# Designing an antibody Fv against bacterial 8-oxo-dGTP diphosphatase

Target sequence: MLPIIVTAAILREGETVLITRRPLQSKHGGLWEFPGGKLDPNETPQEGLRRELREELGIDSEVGDIFEVVYFRYPQTPVLILAYECRHLDGVIQNIEVSEHRWVPVTELHRYDILPADAPIIARLQR

Starting Fv, numbered sequentially along each chain: VH: QVQLVQSGAELKKPGSSVKVSCKASGYTFDDLQINWVKQAPGQGLEWIGRIIPQSSNTHYNQDFKDKATLTVDKSTNTAYMELSSLRSEDTAVYYCARLRLFSIDDWGQGTLVTVSS VL: DIQMTQSPSTLSASVGDRVTITCKASENIYPFLSWYQQKPGKAPKLLIYGASNLHTGVPSRFSGSGSGTDFTLTISSLQPDDFATYYCGQAFYEPATFGQGTKVEVK

Predicted complex (target, then binder):
């Protein structure tokens, strides 16, 4: 089965990265993740990630190099997560499609209940 | 100091139910999920399910979805597991446990549930 | 579901021996494997997380290695306190799953 393509953003401020909390009524509500989402038809991963950051957080961003690729098997379908280095360009972060956002020191990510699919991204960040 | 303190042992008749409590301290209860694990006498470890305290979102092992119900009370930092329609095969020690970094880093002391006629 | 196959099931050893226990996952779980120690009447205790990271307070004679599907726990010089049952486990995929255990007992 071909995986669904999902993008994720590594947004940094100093030694911190941005994580967002899923809406409480959603699947896996209350878990934390790197912001991003499913790729739509006819867009590049970079275009999709910029769109998701605007939709979820109301920010403009620059999408840089690939940081990590994660294959994760959900019961219904696998996902392929393309995690990119990103830079916040403009806009004040708003919780539009997320319940919460937080800048977290990379060394403190263990304090948060993170989606399992994002775990390899955390492992890479902490190397 | 992280602690998970469970309620005491239970002796139950077949067909009844039991509710096991797990009071957490030493960390922010809403930050990390609580998992429940069964260990039947002389047996290994079997995952029952988990609950996310912030949202009360649950996921159950297929083998337990009609047996166990997980809830939390955030005002008292307490997780609960209710087992229904008890049978002799439900006799086991039941653990609550905190998951961090995809590892169970703190376990409750365990609650023995004995089901006998 | 991820099957965790642990070997051996039972291991007889003497104080001072080097002990090796293996665990194989049925699918790639990256390094997200934990090792637990359990003594009779007690709750399991985390030894190793992320395949190779020693949990706080665990003696340095314990070490772990592996990634993907094949993992190893090593006790470099067995001590009297180390006679116990050891489990590997993963919570990267739900349901979380455990190996069947390895009982390390006195020879």
């Amino acid at each position: 089965m071909l995986p669904i393509i999902v993008t994720a953003a590594i947004l940094r401020e100093g030694e911190t990265v941005l994580i967002t909390r899923r809406p409480l009524q959603s699947k896996h509500g209350g878990l934390w993740e790197f912001p991003g989402g499913k790729l739509d038809p006819n867009e590049t991963p970079q275009e999709g990630l910029r769109r998701e950051l605007r939709e979820e957080l109301g920010i403009d961003s620059e999408v840089g190099d690939i940081f990590e690729v994660v294959y994760f098997r959900y019961p219904q379908t696998p996902v392929l997560i393309l995690a990119y280095e990103c830079r916040h360009l403009d806009g004040v972060i708003q919780n539009i499609e997320v319940s919460e956002h937080r800048w977290v020191p990379v060394t403190e990510l263990h304090r948060y209940d993170i989606l399992p699919a994002d775990a390899p991204i955390i492992a890479r960040l902490q190397r | 100091q992280v602690q998970l303190v469970q309620s005491g042992a239970e002796l139950k008749k077949p067909g009844s139910s039991v509710k096991v409590s797990c009071k957490a301290s030493g960390y922010t209860f809403d930050d990390l999920q609580i998992n429940w694990v069964k260990q039947a006498p002389g047996q290994g470890l079997e995952w029952i399910g988990r609950i996310i305290p912030q949202s009360s979102n649950t996921h159950y092992n297929q083998d337990f979805k009609d047996k166990a119900t997980l809830t939390v009370d955030k005002s008292t930092n307490t997780a609960y597991m209710e087992l229904s329609s008890l049978r002799s095969e439900d006799t086991a020690v039941y653990y609550c446990a905190r998951l961090r970094l995809f590892s169970i880093d703190d376990w409750g002391q365990g609650t023995l549930v004995t089901v006998s006629s | 579901d991820i099957q965790m196959t642990q070997s051996p099931s039972t291991l007889s050893a003497s104080v001072g021996d080097r002990v090796t226990i293996t665990c194989k996952a049925s699918e790639n779980i990256y390094p997200f494997l934990s090792w637990y120690q359990q003594k009779p009447g007690k709750a399991p205790k985390l030894l190793i997380y992320g395949a190779s990271n020693l949990h706080t307070g665990v003696p340095s004679r314990f070490s772990g290695s592996g990634s993907g599907t094949d993992f190893t726990l090593t006790i470099s010089s067995l001590q009297p306190d180390d006679f116990a049952t050891y489990y590997c486990g993963q919570a990267f995929y739900e349901p979380a799953t455990f190996g069947q255990g390895t009982k390390v007992e006195v020879k």

The structures and binding outcomes here are all computed, with no affinity measurements behind them.

## Heavy R100S + light E27Y + light F32W

In the starting design, our first template, heavy Arg100 lies against target His110, light Glu27 forms a salt bridge with target Arg73, and light Phe32 covers target Ala119 and Pro120.

Replacing all three is predicted to weaken binding. The variant cannot be placed reliably on the target, so there are no contacts to explain the loss.

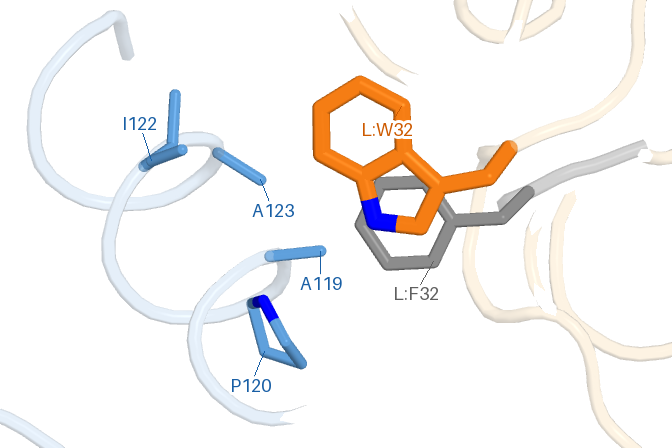
Light F32W near target Ala119, Pro120, Ile122 and Ala123, with the old side chain gray, the new one orange and target residues blue. Throughout, dashed lines are the polar contacts of just the one model drawn; only those that persist from model to model count as bonds in the text.

## Heavy D30N + Q54I + N57Q

Heavy Asp30 hydrogen-bonds to target Arg21 through its backbone, and heavy Gln54 both bonds to and leans on that arginine. Heavy Asn57 only grazes the target loop at Ser26, His28 and Gly29.

This variant is predicted to strengthen binding greatly and becomes the template. Asn30 keeps the backbone bond, while Ile54 lays its hydrocarbon against target Arg21 and Leu24. Gln57, a methylene longer than asparagine, now hydrogen-bonds to the target backbone at Leu24, Ser26, His28 and Gly29. That reach and the added nonpolar contact probably both help.

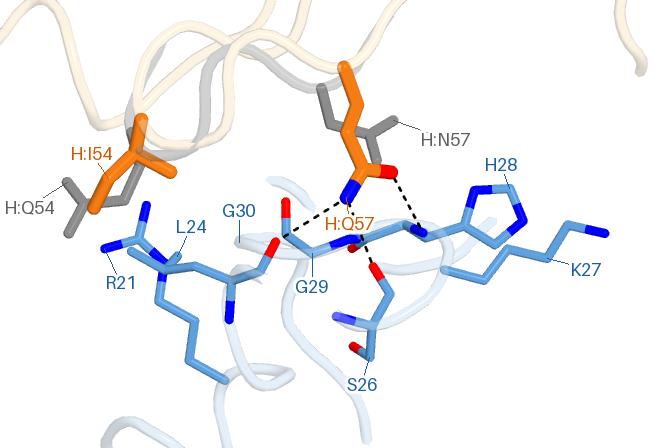
Heavy N57Q and Q54I beside target Arg21, Leu24 and the Ser26 to Gly30 loop.

## Heavy R100M + heavy F102N + light P31F

Heavy Arg100 meets target His110, heavy Phe102 sits on target Leu115, Pro116 and Ala119, and light Pro31 brushes target Ala123.

Together the changes are predicted to weaken binding, so the template stays. Met100 keeps His110 and Phe31 reaches target Arg127, but Asn102 retains only Pro116. A small amide is a poor cover for a nonpolar patch, making it the likeliest cause.

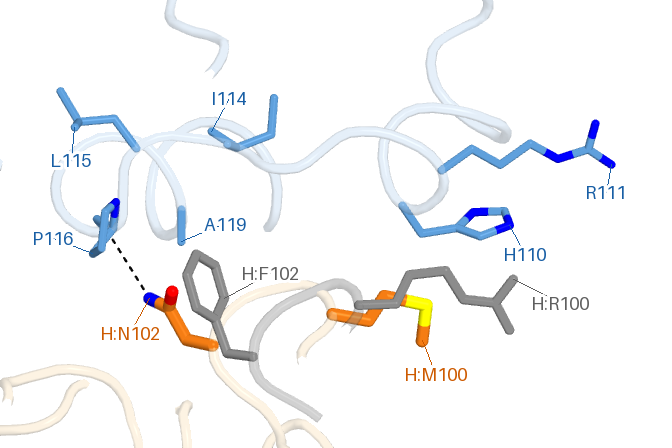
Heavy F102N and R100M with target His110, Arg111, Ile114, Leu115, Pro116 and Ala119.

## Heavy N30E + Q33G + R50Q

Heavy Asn30 and Gln33 make backbone hydrogen bonds to target Arg21 and Asp113 respectively, and Gln33 also rests against Asp113. Heavy Arg50 skims target His28.

The combination is predicted to weaken binding sharply and is dropped. Both backbone bonds survive, but Gly33 has no side chain to offer and Gln50 makes no lasting contact. Heavy Ile52 and Ser55 also lose packing with target His28 and Gly29, suggesting that the changes loosen the hold on that loop.

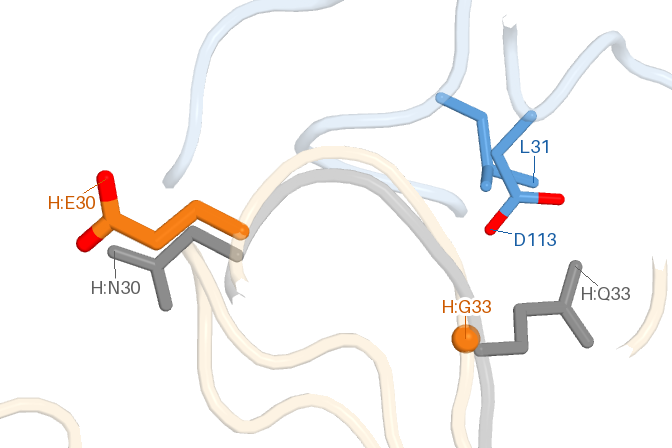
Heavy Q33G and N30E, shown with target Leu31 and Asp113.

## Heavy L99I + light F92L

Heavy Leu99 has no persistent contact with the target. Light Phe92 spans target Phe72, Pro116, Ala119 and Pro120.

The pair is predicted to strengthen binding, giving a new template. Ile99 just reaches target Asp113, Leu92 keeps only Pro116 and Ala119, and the bridge from light Glu27 to target Arg73 disappears. These contacts do not readily explain the gain, though a smaller residue at light 92 may let the Fv settle more comfortably.

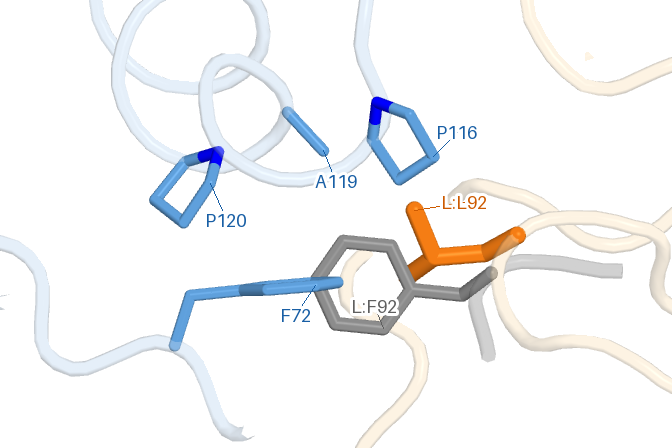
Light F92L against target Phe72, Pro116, Ala119 and Pro120.

## Heavy Q33T + S56E + I99K

Heavy Gln33 touches target Leu31 and Asp113, with a backbone bond to the latter. Heavy Ile99 makes glancing contact with Asp113, and heavy Ser56 has no steady partner.

These changes are predicted to strengthen binding, and all three enter the template. Thr33 keeps the backbone bond and adds a side-chain hydrogen bond to Asp113, while Lys99 forms a salt bridge with it. Glu56 stays unengaged. Heavy Leu101 also gains a backbone bond with target His110. Giving the carboxylate a positive partner is a plausible source of the improvement.

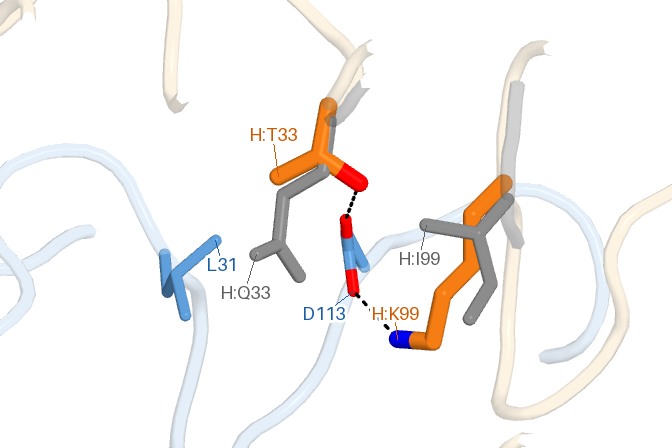
Heavy Q33T and I99K near target Leu31 and Asp113.

## Heavy I52V + Q57N + I104L

Heavy Ile52 nestles against target His28 and Leu31, and heavy Gln57 bonds to the target backbone at Ser26 and His28. Heavy Ile104 makes no regular contact.

The variant is predicted to weaken binding severely and is set aside. Val52 trades His28 for target Gly30, Asn57 falls short of the backbone bonds, and Leu104 stays clear. This fits the earlier gain with Gln57, although neither variant tests that position alone.

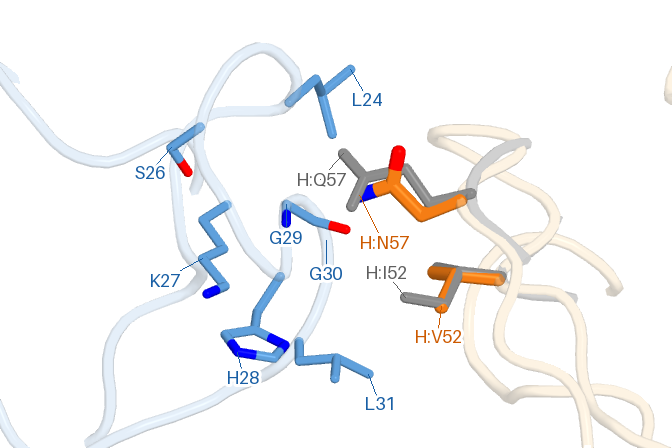
Heavy Q57N and I52V along target Leu24 and Ser26 to Leu31.

## Heavy L101Y + light F32I + light Y49E

Heavy Leu101 fits among target Leu109, His110, Ile114 and Ile122, pairing its backbone with His110 and Tyr112. Light Phe32 covers target Ala119, Ile122 and Ala123, and light Tyr49, in the framework, touches His110.

This set is predicted to weaken binding, leaving the template in place. Tyr101 loses Leu109 and the backbone bond to His110, Ile32 reaches only Ala119, and Glu49 disengages. The salt bridges from heavy Asp31 to target Arg21 and heavy Lys99 to target Asp113 also go. Tyrosine may be too bulky for its recess, and isoleucine too small to replace the ring.

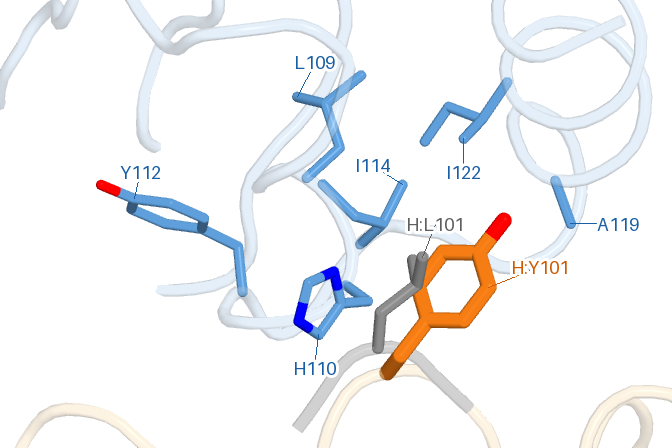
Heavy L101Y among target Leu109, His110, Tyr112, Ile114, Ala119 and Ile122.

## Heavy D31Y + heavy R100S + light P31Y

Heavy Asp31 pairs with target Arg21. Heavy Arg100 lies along target His110 and Arg111, close to the latter's like charge, and light Pro31 touches target Ala123.

The changes are predicted to weaken binding and are not kept. Yet heavy Tyr31 hydrogen-bonds to target Glu100 and Arg102, heavy Ser100 to the His110 backbone, and light Tyr31 to target Gln126. Such bonds compete with water and may not repay the lost salt bridge.

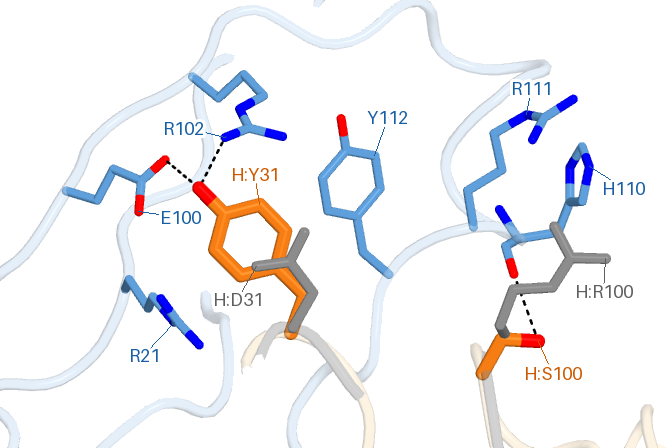
Heavy R100S and D31Y with target Arg21, Glu100, Arg102 and His110 to Tyr112.

## Light P31A + Y49E

Light Pro31 rests on target Ala123, and light Tyr49 on target His110.

The pair is predicted to leave binding essentially unchanged, and the template stands. Neither new residue holds a contact, so both original contacts appear dispensable. The earlier loss involving Y49E therefore more likely came from heavy L101Y or light F32I.

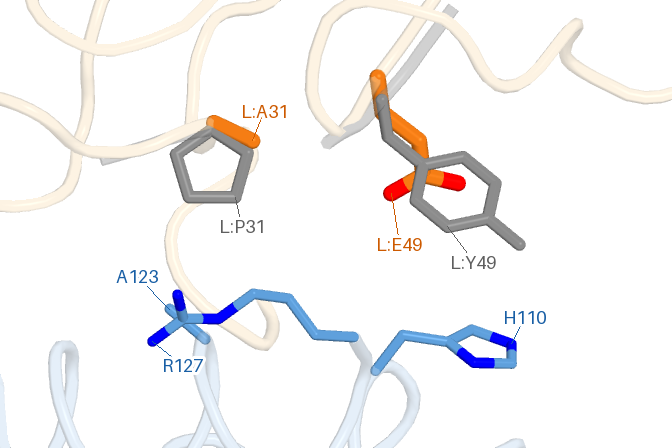
Light P31A and Y49E, shown with target His110, Ala123 and Arg127.

## Heavy K99G + light L92Y

Heavy Lys99 bridges to target Asp113, while light Leu92 sits against target Pro116 and Ala119.

Changing both is predicted to weaken binding greatly, so neither is retained. Tyr92 regains target Phe72 and Pro120, but Gly99 cannot make the salt bridge, and heavy Leu101 withdraws from target Leu109 and Ile114. The missing charge, a ring that displaces the Fv, or both could be responsible.

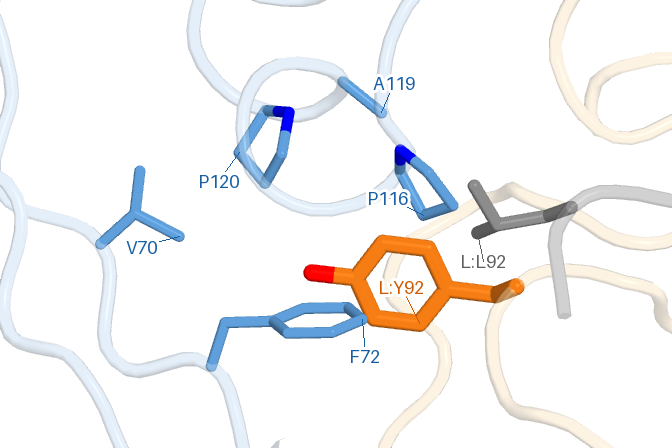
Light L92Y beside target Val70, Phe72, Pro116, Ala119 and Pro120.

## Heavy T33V + light Y93W

Heavy Thr33 hydrogen-bonds to target Asp113 through both backbone and side chain. Light Tyr93 lies against target Phe72 and Pro116.

Predicted binding holds about level, and the template is unchanged. Trp93 covers the same residues, while Val33 touches Asp113 without hydrogen-bonding. Threonine's bonds thus seem expendable, which hints that heavy Lys99 is the more important partner for Asp113.

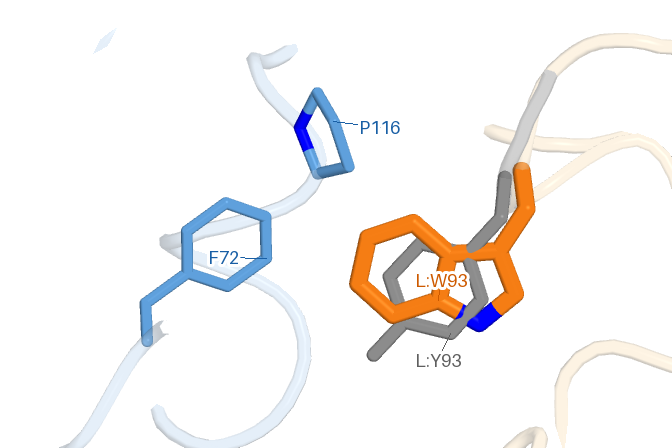
Light Y93W next to target Phe72 and Pro116.

## Heavy T33P + light Y30N + light L92I

Heavy Thr33 bonds to target Asp113, light Tyr30 covers target Ala119 and Pro120, and light Leu92 meets target Pro116 and Ala119.

This variant is predicted to weaken binding markedly and is discarded. Ile92 keeps leucine's partners, but Asn30 loses contact, Pro33 no longer hydrogen-bonds, and the Fv shifts, breaking the salt bridges to target Arg21 and Asp113. Since valine was tolerated at heavy 33, proline's backbone constraint or the missing tyrosine ring is a likelier cause than the lost threonine bonds.

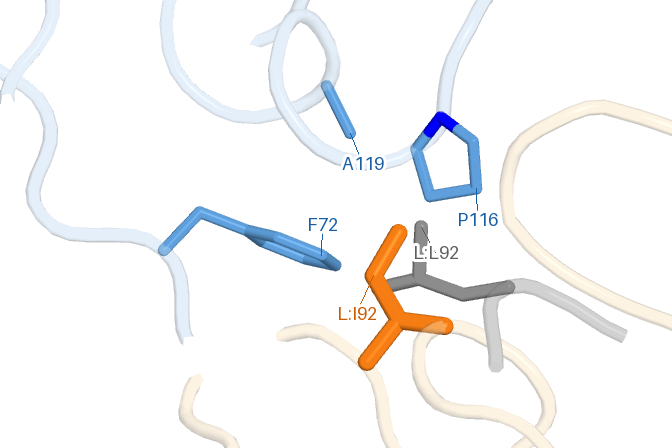
Light L92I near target Phe72, Pro116 and Ala119.

## Heavy S55Y + L101M + F102S

Heavy Ser55 hydrogen-bonds to the backbone of target Gly29. Heavy Leu101 occupies its recess beside target Leu109, and heavy Phe102 covers target Ile114, Leu115, Pro116, Ala119 and Ile122.

The three changes are predicted to weaken binding by a wide margin and are not adopted. Tyr55 spreads over the target loop but loses the hydrogen bond, Met101 gives up Leu109 and the backbone bond to target His110, and Ser102 makes no stable contact. As with asparagine at heavy 102, uncovering the nonpolar patch is probably costly.

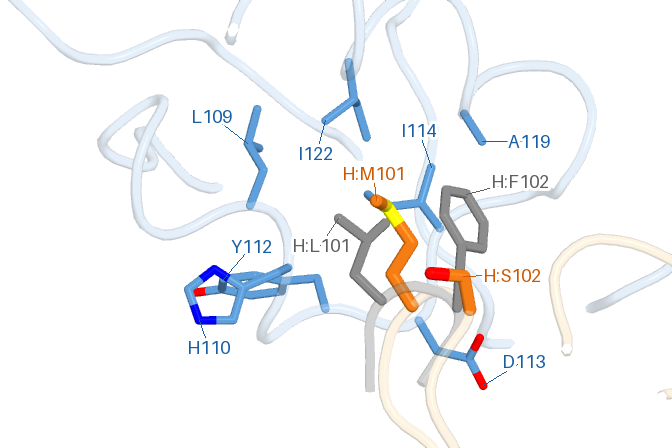
Heavy L101M and F102S with target Leu109, His110, Tyr112 to Ile114, Ala119 and Ile122.

## The resulting design

The best design carries heavy D30N + Q33T + Q54I + S56E + N57Q + L99K and light F92L. Its interface is modelled with confidence, and it is predicted to bind far more strongly than the start.

Its sequence: VH: QVQLVQSGAELKKPGSSVKVSCKASGYTFNDLTINWVKQAPGQGLEWIGRIIPISEQTHYNQDFKDKATLTVDKSTNTAYMELSSLRSEDTAVYYCARKRLFSIDDWGQGTLVTVSS VL: DIQMTQSPSTLSASVGDRVTITCKASENIYPFLSWYQQKPGKAPKLLIYGASNLHTGVPSRFSGSGSGTDFTLTISSLQPDDFATYYCGQALYEPATFGQGTKVEVK

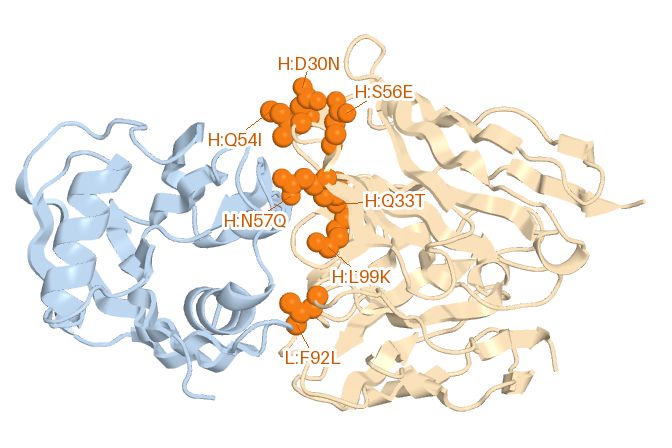
The final complex, with the target pale blue, the binder pale orange and side chains that differ from the start as orange spheres.

## What this target wants

Because the changes came in groups, single-position preferences remain inferences. The predictions favor a hydrophobic center, with heavy Leu101 and Phe102 covering the target from Leu109 to Ile122. Beside them, they favor aromatic rings at light 30 and 32 and a compact leucine at light 92, all around target Ala119.

Around that center, they favor complementary charges: heavy Lys99 for target Asp113 and heavy Asp31 for target Arg21. The target's Leu24 to Leu31 loop suits isoleucines at heavy 52 and 54, serine at heavy 55, and a glutamine at heavy 57 long enough to reach its backbone.

Light 31, 49 and 93 look more forgiving, and heavy 33 accepts threonine or valine. The predictions argue against small polar residues at heavy 102, glycine or proline at heavy 33, shortening heavy 57, and giving up either salt bridge for extra contacts at the edge.